Q: What is the target?

A: A plasmid stabilization protein from Verrucomicrobiae, or possibly one domain of it.

Q: The target sequence is MTYEFHPAAEQEYADAAHWYEDQVEGLGGRFAAAIGQAVMSILKEPGRFQHLGDGLRVFRLNRWPYKLYYGYDQGGSHIRIVCVMHQKRQPEYWMERLRR

The starting binder, a nanobody, is QVQLQESGGGLVQPGGSLRLSCAASGSISSNNIMGWYRQVPGKERELVATITGSGTATFADSARGRFTISRGNAKNTVYLQMNNLKPEDTAVYYCWSLDLFSSSGGTWGQGTQVTVSS

Structure prediction before any mutation:
């Protein structure tokens, strides 16, 4: 099982981690570790998390107000992280990323 | 475990240039984010610049237009080119790395001093 980040999702997690680091020293690193654990959970059981249709799924972080949206084709071996999104944002702004 | 070593700091006159380097030891993921913070004694660290694994750079307002950030071919090394340096750029510069698969998530270097003085 392999994975990749859409470049915009990569930037979203970087921006969030730096924001947390500015709030409390070390918090940005803890956020990044939580994202990493989420990715590992998805890779282990890619079909486990909430299905939104057309191979799109969402992983909700337990202690952070963030979600990971990812694509997973049934029977596939590749995960594409398309958005690292704050829970208060609307999903429509990243839907175009699914076309890549 | 990732370790970071900064180099390239020093004393330079206003208007001068310096190039900082940060070398990461150990395995880093392709999605590793690297960047630079700086700190003046008695003040909070502030972000200077970041670069993503895909090569997208961002800059604090104080650095925009004067500094550039790049990665080496193997992506284990990050460079901060600082031009038109000003006395207010005087600080300890810390390399920072976010690695999704490290147990700590993030790592700081030990810092390199940059002093801009006439």
């Amino acid at each position: 099982m392999t994975y990749e980040f859409h470049p915009a999702a990569e930037q979203e997690y970087a921006d969030a981690a730096h924001w947390y680091e500015d709030q409390v020293e070390g918090l940005g690193g803890r956020f990044a570790a939580a994202i990493g654990q989420a990715v590992m959970s998805i890779l282990k059981e890619p079909g486990r998390f909430q299905h939104l249709g057309d191979g799109l799924r969402v992983f909700r972080l337990n202690r952070w107000p963030y979600k990971l949206y990812y694509g997973y084709d049934q029977g596939g071996s590749h995960i594409r992280i398309v958005c690292v999104m704050h829970q208060k944002r609307q999903p429509e702004y990243w839907m175009e990323r699914l076309r890549r | 475990q990732v370790q970071l070593q900064e180099s390239g700091g020093g004393l330079v006159q206003p208007g001068g240039s310096l190039r900082l380097s940060c070398a990461a030891s150990g395995s880093i993921s392709s999605n590793n984010i690297m960047g630079w913070y700086r700190q003046v004694p008695g003040k909070e660290r502030e972000l200077v610049a970041t670069i993503t694994g895909s090569g997208t750079a961002t800059f604090a307002d104080s650095a925009r237009g004067r500094f550039t950030i790049s990665r080496g071919n193997a992506k284990n090394t990050v460079y901060l080119q600082m031009n038109n340096l000003k006395p207010e750029d005087t600080a300890v510069y810390y390399c920072w790395s976010l690695d999704l698969f490290s147990s700590s998530g993030g790592t700081w270097g030990q810092g390199t001093q940059v002093t801009v003085s006439s």

Where do they meet?

A: On a helical face of the target, including E10, Y13, H18 and G36, and a neighboring strand carrying Y3 and F5. Numbering runs sequentially along each chain, not by an antibody scheme. However plausible they look, all structures and binding effects here are computed, not measured.

Q: With that nanobody as the baseline, could the substitutions I33R+S102F+G105A strengthen binding?

A: No, predicted binding falls sharply, and the variant cannot be placed reliably. In CDR1, I33 lies against target Y13 and A14, where a long, charged arginine may fit poorly. The two CDR3 positions make little contact to begin with, but no single substitution can be blamed.

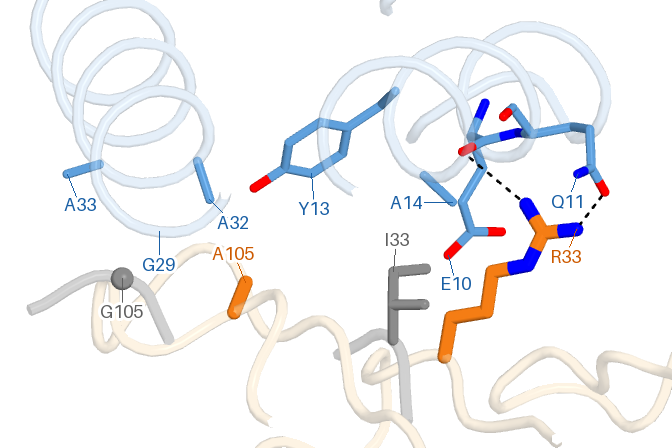
I33R and G105A near target Y13, A14 and A32, with old side chains gray, new ones orange and target residues blue. Each close-up shows one of several predicted models, with close polar atoms joined by dashes; the text goes by what most predictions agree on, which may be fewer bonds.

Q: Does T56Y+G105S leave affinity intact?

A: No, predicted affinity drops, and the binding position becomes uncertain. T56 in CDR2 only grazes target Q11, and G105 skims target G29, A32 and A33. Larger residues may lack room, though such faint contacts explain little.

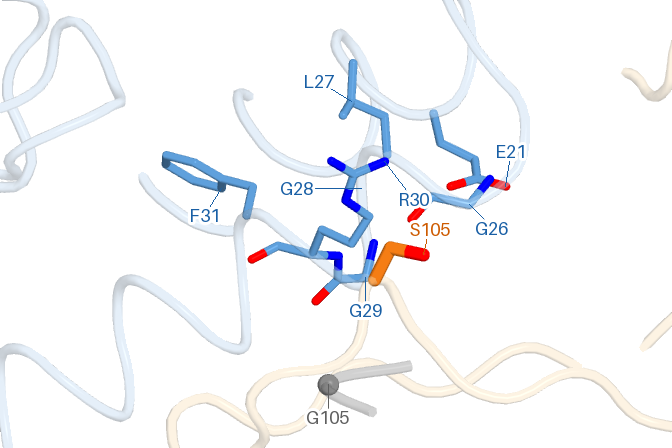
G105S, overlaid on the baseline pose, near target G28, G29 and R30.

Q: I need a binder at least as good as the baseline. Does N31H+S54H+S103W clear that bar?

A: No, it is predicted to fall far short, with no dependable bound structure. N31 in CDR1 hydrogen-bonds to target Y3 and E10, and S54 in CDR2 also bonds to E10. Histidines may disturb that network, though the bulky tryptophan at a non-contacting CDR3 position could also matter.

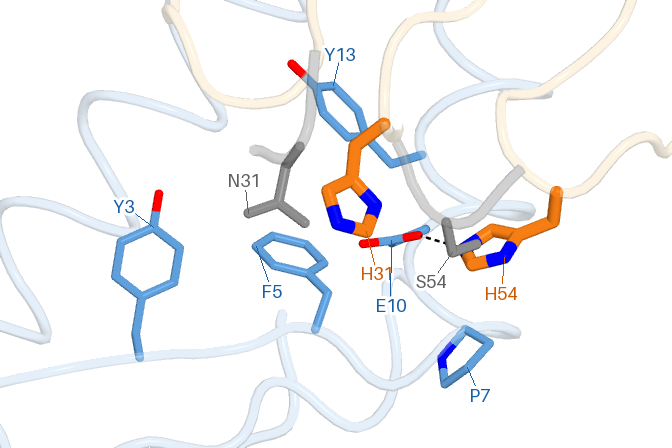
N31H and S54H beside target Y3, F5 and E10.

Q: Could W96Y+L100D, both in CDR3, boost binding?

A: No, it is predicted to reduce binding. W96 rests against target H18 and E21, whereas tyrosine engages only H18, adding a hydrogen bond. L100 nestles among target F5, Y13, A32, I35 and G36; aspartate abandons that nonpolar patch to bond with target Y3. Binder N31 also loses its bond to target E10. The new polar contacts probably cannot repay the lost packing.

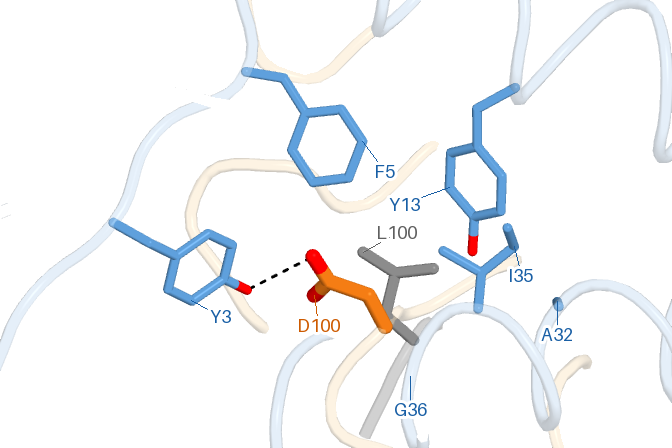
L100D among target Y3, F5, Y13 and I35.

Q: Does T50L preserve affinity?

A: Predicted affinity actually rises greatly, and this variant becomes the baseline. Both residues at this CDR2 position touch target H18, but the larger, nonpolar leucine plausibly covers its ring better. Meanwhile, the binder's framework Y37 shifts its hydrogen bond from target H18 to D22.

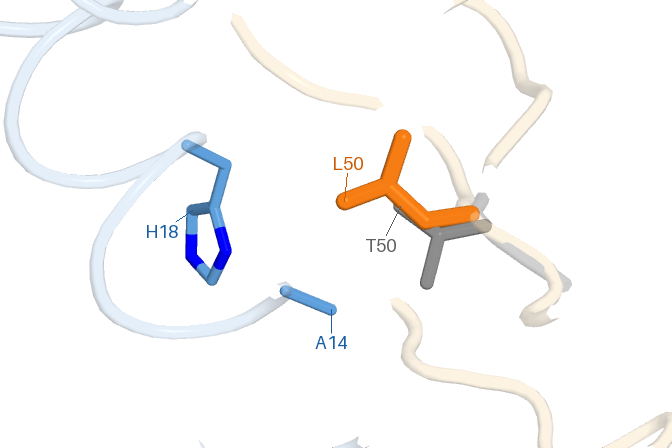
T50L next to target A14 and H18.

Q: Does L100K+F101L at least match the baseline?

A: No, it is predicted to be far weaker, and its placement is unresolved. Lysine brings charge to the nonpolar patch around L100, while leucine replaces a CDR3 ring lying across target Y3, G36, V39 and M40. Either could be costly.

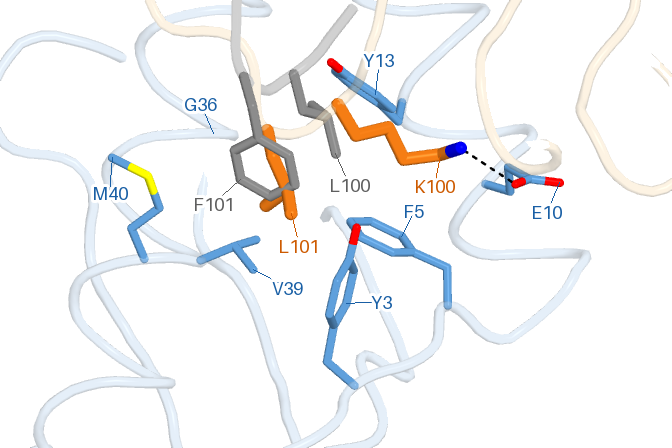
L100K and F101L facing target Y3, F5, Y13 and V39.

Q: Could F101E alone tighten binding?

A: No, modelled binding weakens greatly, with no trustworthy arrangement of the chains. In this baseline, the phenylalanine's cover over target V39 and M40 seems hard to trade for a charge.

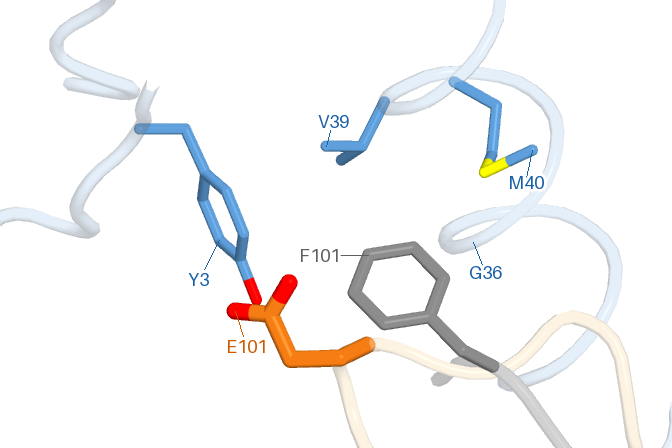
F101E, superimposed on the baseline pose, near target Y3, V39 and M40.

Q: Does affinity survive G53S+L100I+F101E?

A: No, predicted affinity drops steeply, and docking is again uncertain. G53 in CDR2 only brushes target E10, and isoleucine keeps position 100 nonpolar. F101E alone is predicted to do comparable damage, so the other two cannot be judged here.

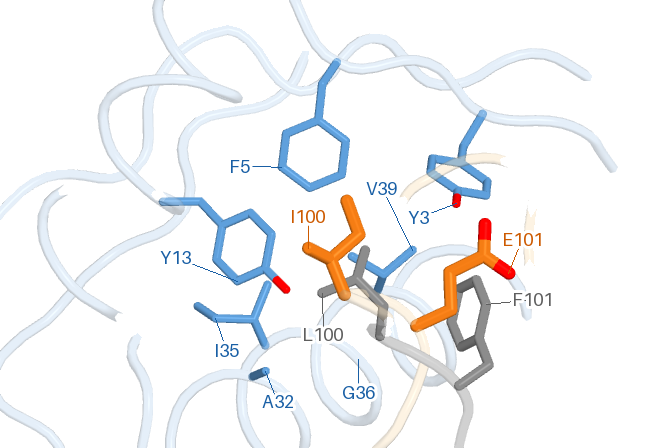
L100I and F101E, laid onto the baseline pose, near target F5, I35 and V39.

Q: Does N31V+L50T+T56S meet the baseline's standard?

A: No, it is predicted to fall well below it. V31 exchanges hydrogen bonds to target Y3 and E10 for nonpolar contact with F5 and Y13, and S56 gains a bond to target Q11. T50 still touches target H18, but undoing the favorable leucine is the likeliest cost.

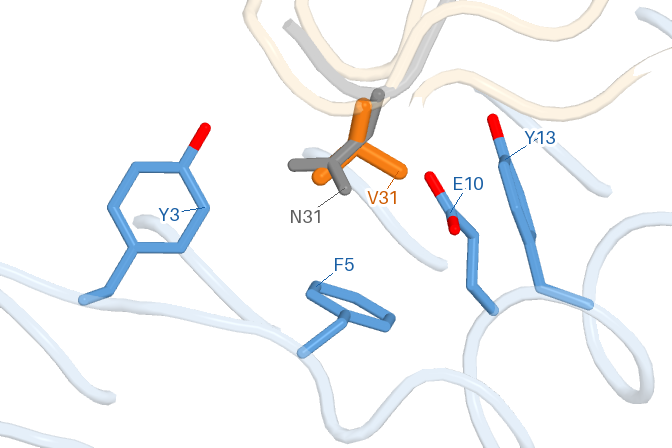
N31V beside target Y3, F5, E10 and Y13.

Q: Could L100I improve binding on its own?

A: No, binding is expected to stay level, so leucine remains. Isoleucine keeps the contacts with target F5, Y13, I35 and G36 and adds A32. The patch seems to accept either nonpolar shape.

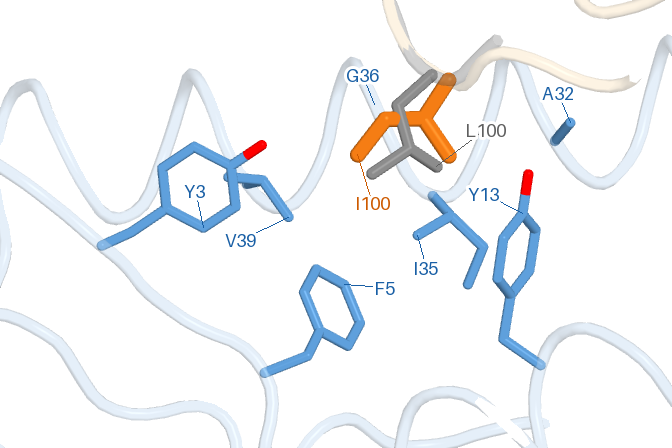
L100I surrounded by target F5, Y13, A32 and I35.

Q: Does N31V+S54Y leave affinity intact?

A: Predicted affinity actually increases, making this the new baseline. Y54 gives up serine's side-chain bond to target E10 but keeps the backbone one, bonds to the backbone of target F5, and lies against F5, P7 and E10. V31 loses asparagine's bonds and has no stable contact, while binder N32 and L98 now reach target Y13. The tyrosine's broader footprint is a plausible cause, though it is not isolated.

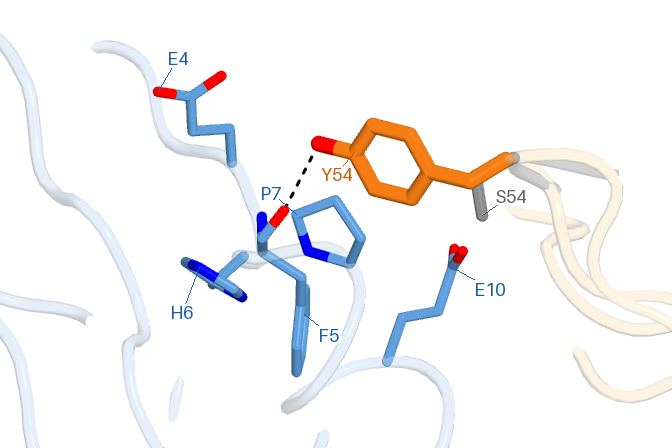
S54Y alongside target F5, P7 and E10.

Q: Is L50F+Y54G+W96I at least as good as that?

A: No, it is predicted to be much worse. F50 still touches target H18, but G54 retains only a backbone bond to target E10, and I96 keeps target E21 while losing A17 and H18. Binder N32 and T52 also lose hydrogen bonds. Removing two large aromatic surfaces probably outweighs adding one.

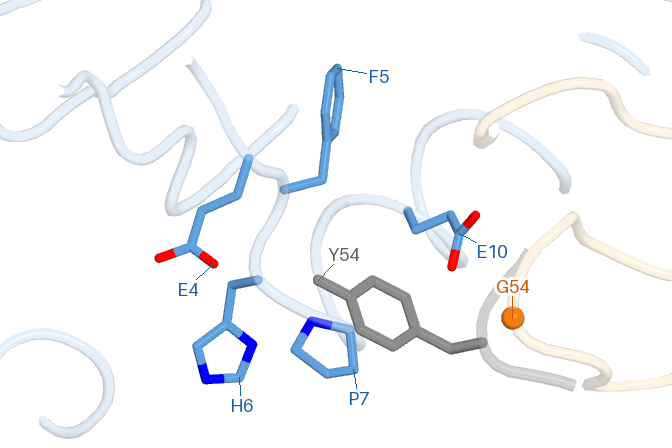
Y54G near target F5, P7 and E10.

Q: Could F101E strengthen binding in the current baseline?

A: No, computed binding weakens greatly. Glutamate touches and hydrogen-bonds to target Y3 but leaves G36, V39 and M40. Binder N32 also lets go of target Y13, and binder Y54 loses its packing against target F5, suggesting the disturbance spreads.

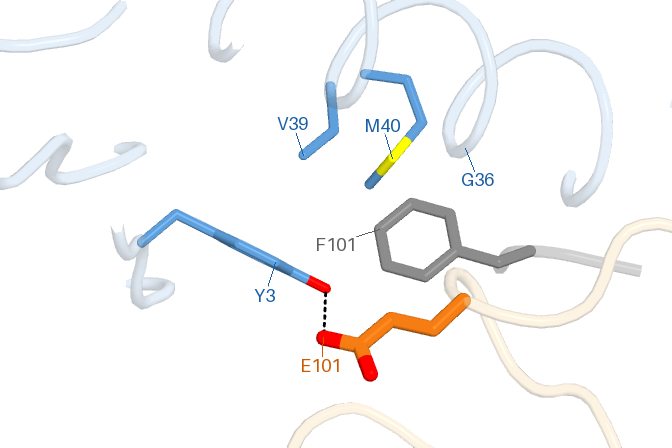
F101E with target Y3, G36, V39 and M40.

Q: Does affinity hold with L50H+T52W+T56Y?

A: No, predicted affinity plunges, and no convincing complex emerges. All three are in CDR2. Histidine puts a polar ring against target H18, tryptophan replaces a small threonine that bonds to target E10 and touches Q11, and tyrosine adds bulk near Q11. Crowding is plausible, but their shares are unknown.

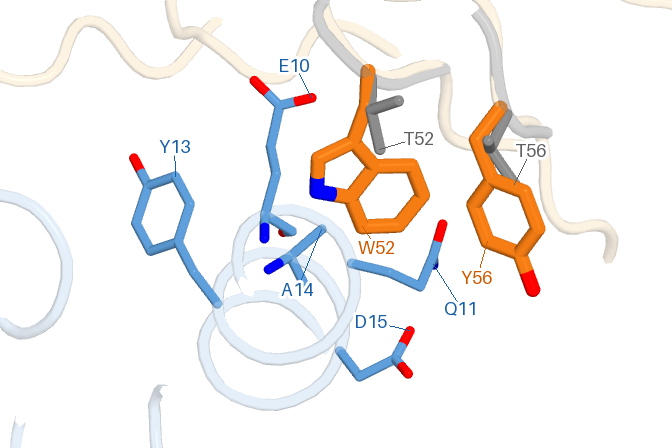
T52W and T56Y, overlaid on the baseline pose, near target E10, Q11 and A14.

Q: Does G53S+T56D+F101E clear the bar set by the baseline?

A: Yes, it is predicted to surpass it, and all three substitutions carry forward. S53 adds a side-chain hydrogen bond to target E10 alongside the backbone bond, D56 only skims target P7 and Q11, and E101 again trades the ring's contacts for a bond to target Y3. Binder V31 settles against target F5, E10 and Y13, although binder N32 leaves Y13 and binder R45 loses a salt bridge to target E25. Since F101E alone is predicted to be harmful, its partners presumably compensate, but the contacts do not fully explain the gain.

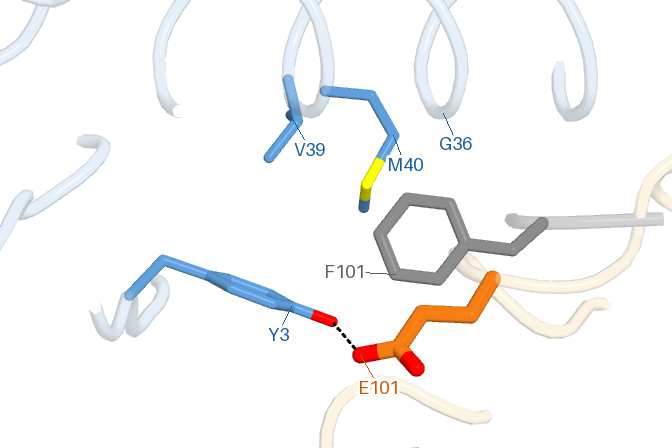
F101E shown against target Y3, V39 and M40.

Q: Could S53G+Y54S boost binding?

A: No, it is predicted to reduce binding greatly. G53 keeps just the backbone bond to target E10, and S54 bonds to E10 but gives up target F5 and P7. Farther away, binder Y37 loses target E21 and D22, and binder W96 loses target G28. The serine and tyrosine may together steady the whole interface.

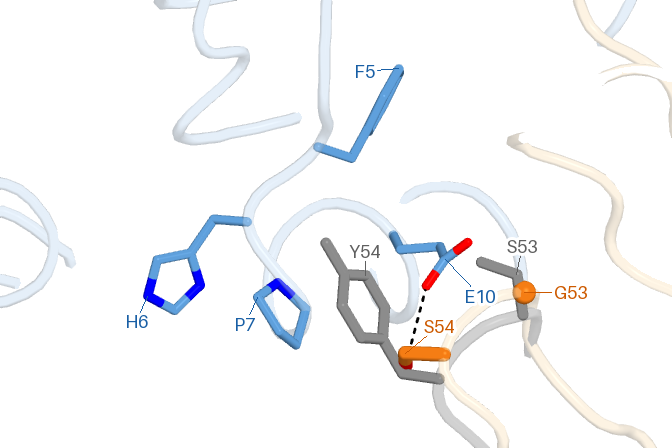
S53G and Y54S near target F5, P7 and E10.

Q: Does T52W alone leave affinity intact?

A: No, predicted affinity drops sharply, and the binder has no reliable placement. T52 sits against target E10 and Q11, where the helix probably leaves too little room for tryptophan.

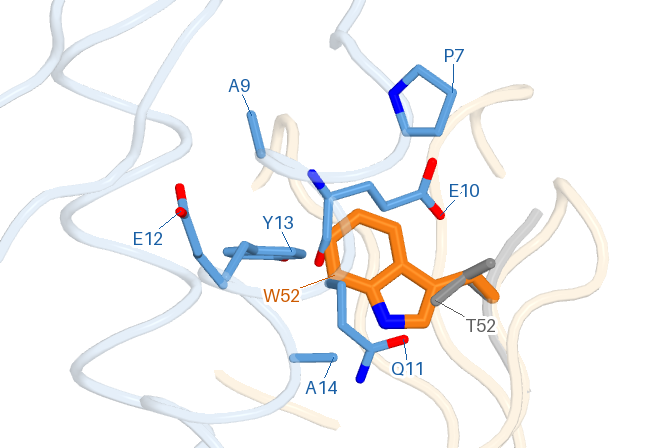
T52W, superimposed on the baseline pose, beside target E10, Q11 and A14.

Q: Which design is best overall?

A: The one carrying N31V+T50L+G53S+S54Y+T56D+F101E. It is predicted to bind far better than the starting nanobody, with a confidently modelled interface. Its sequence is QVQLQESGGGLVQPGGSLRLSCAASGSISSVNIMGWYRQVPGKERELVALITSYGDATFADSARGRFTISRGNAKNTVYLQMNNLKPEDTAVYYCWSLDLESSSGGTWGQGTQVTVSS

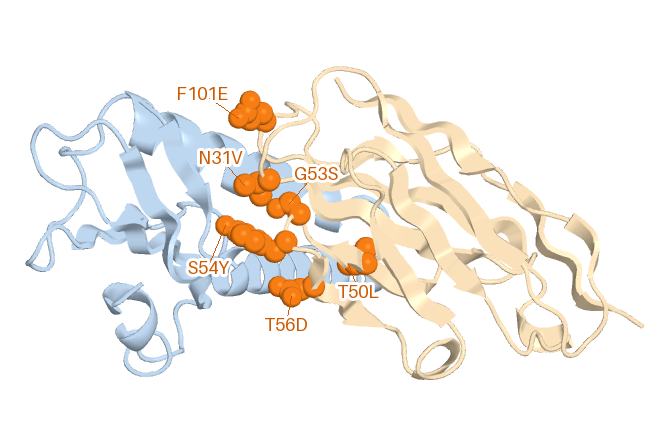
The final complex, with the target pale blue, the binder pale orange and side chains that differ from the start as orange spheres.

Q: What does this target want from a binder?

A: The predictions favor nonpolar cover for target H18, most clearly from leucine at binder position 50, with binder L47 and W96 alongside. Around target E10, they favor a compact threonine at 52, a hydrogen-bonding serine at 53 and a tyrosine at 54 reaching target F5 and P7, though the last two are never changed singly. Binder V31 and I33 lie against target Y13, and position 100 suits leucine or isoleucine in the patch formed by target F5, Y13 and I35.

They argue against tryptophan at 52 and, less directly, against charge at 100 or stripping the aromatics from 54 and 96. Position 101 depends on context: phenylalanine is the safer choice, and glutamate appears in an improved variant only together with both S53 and D56.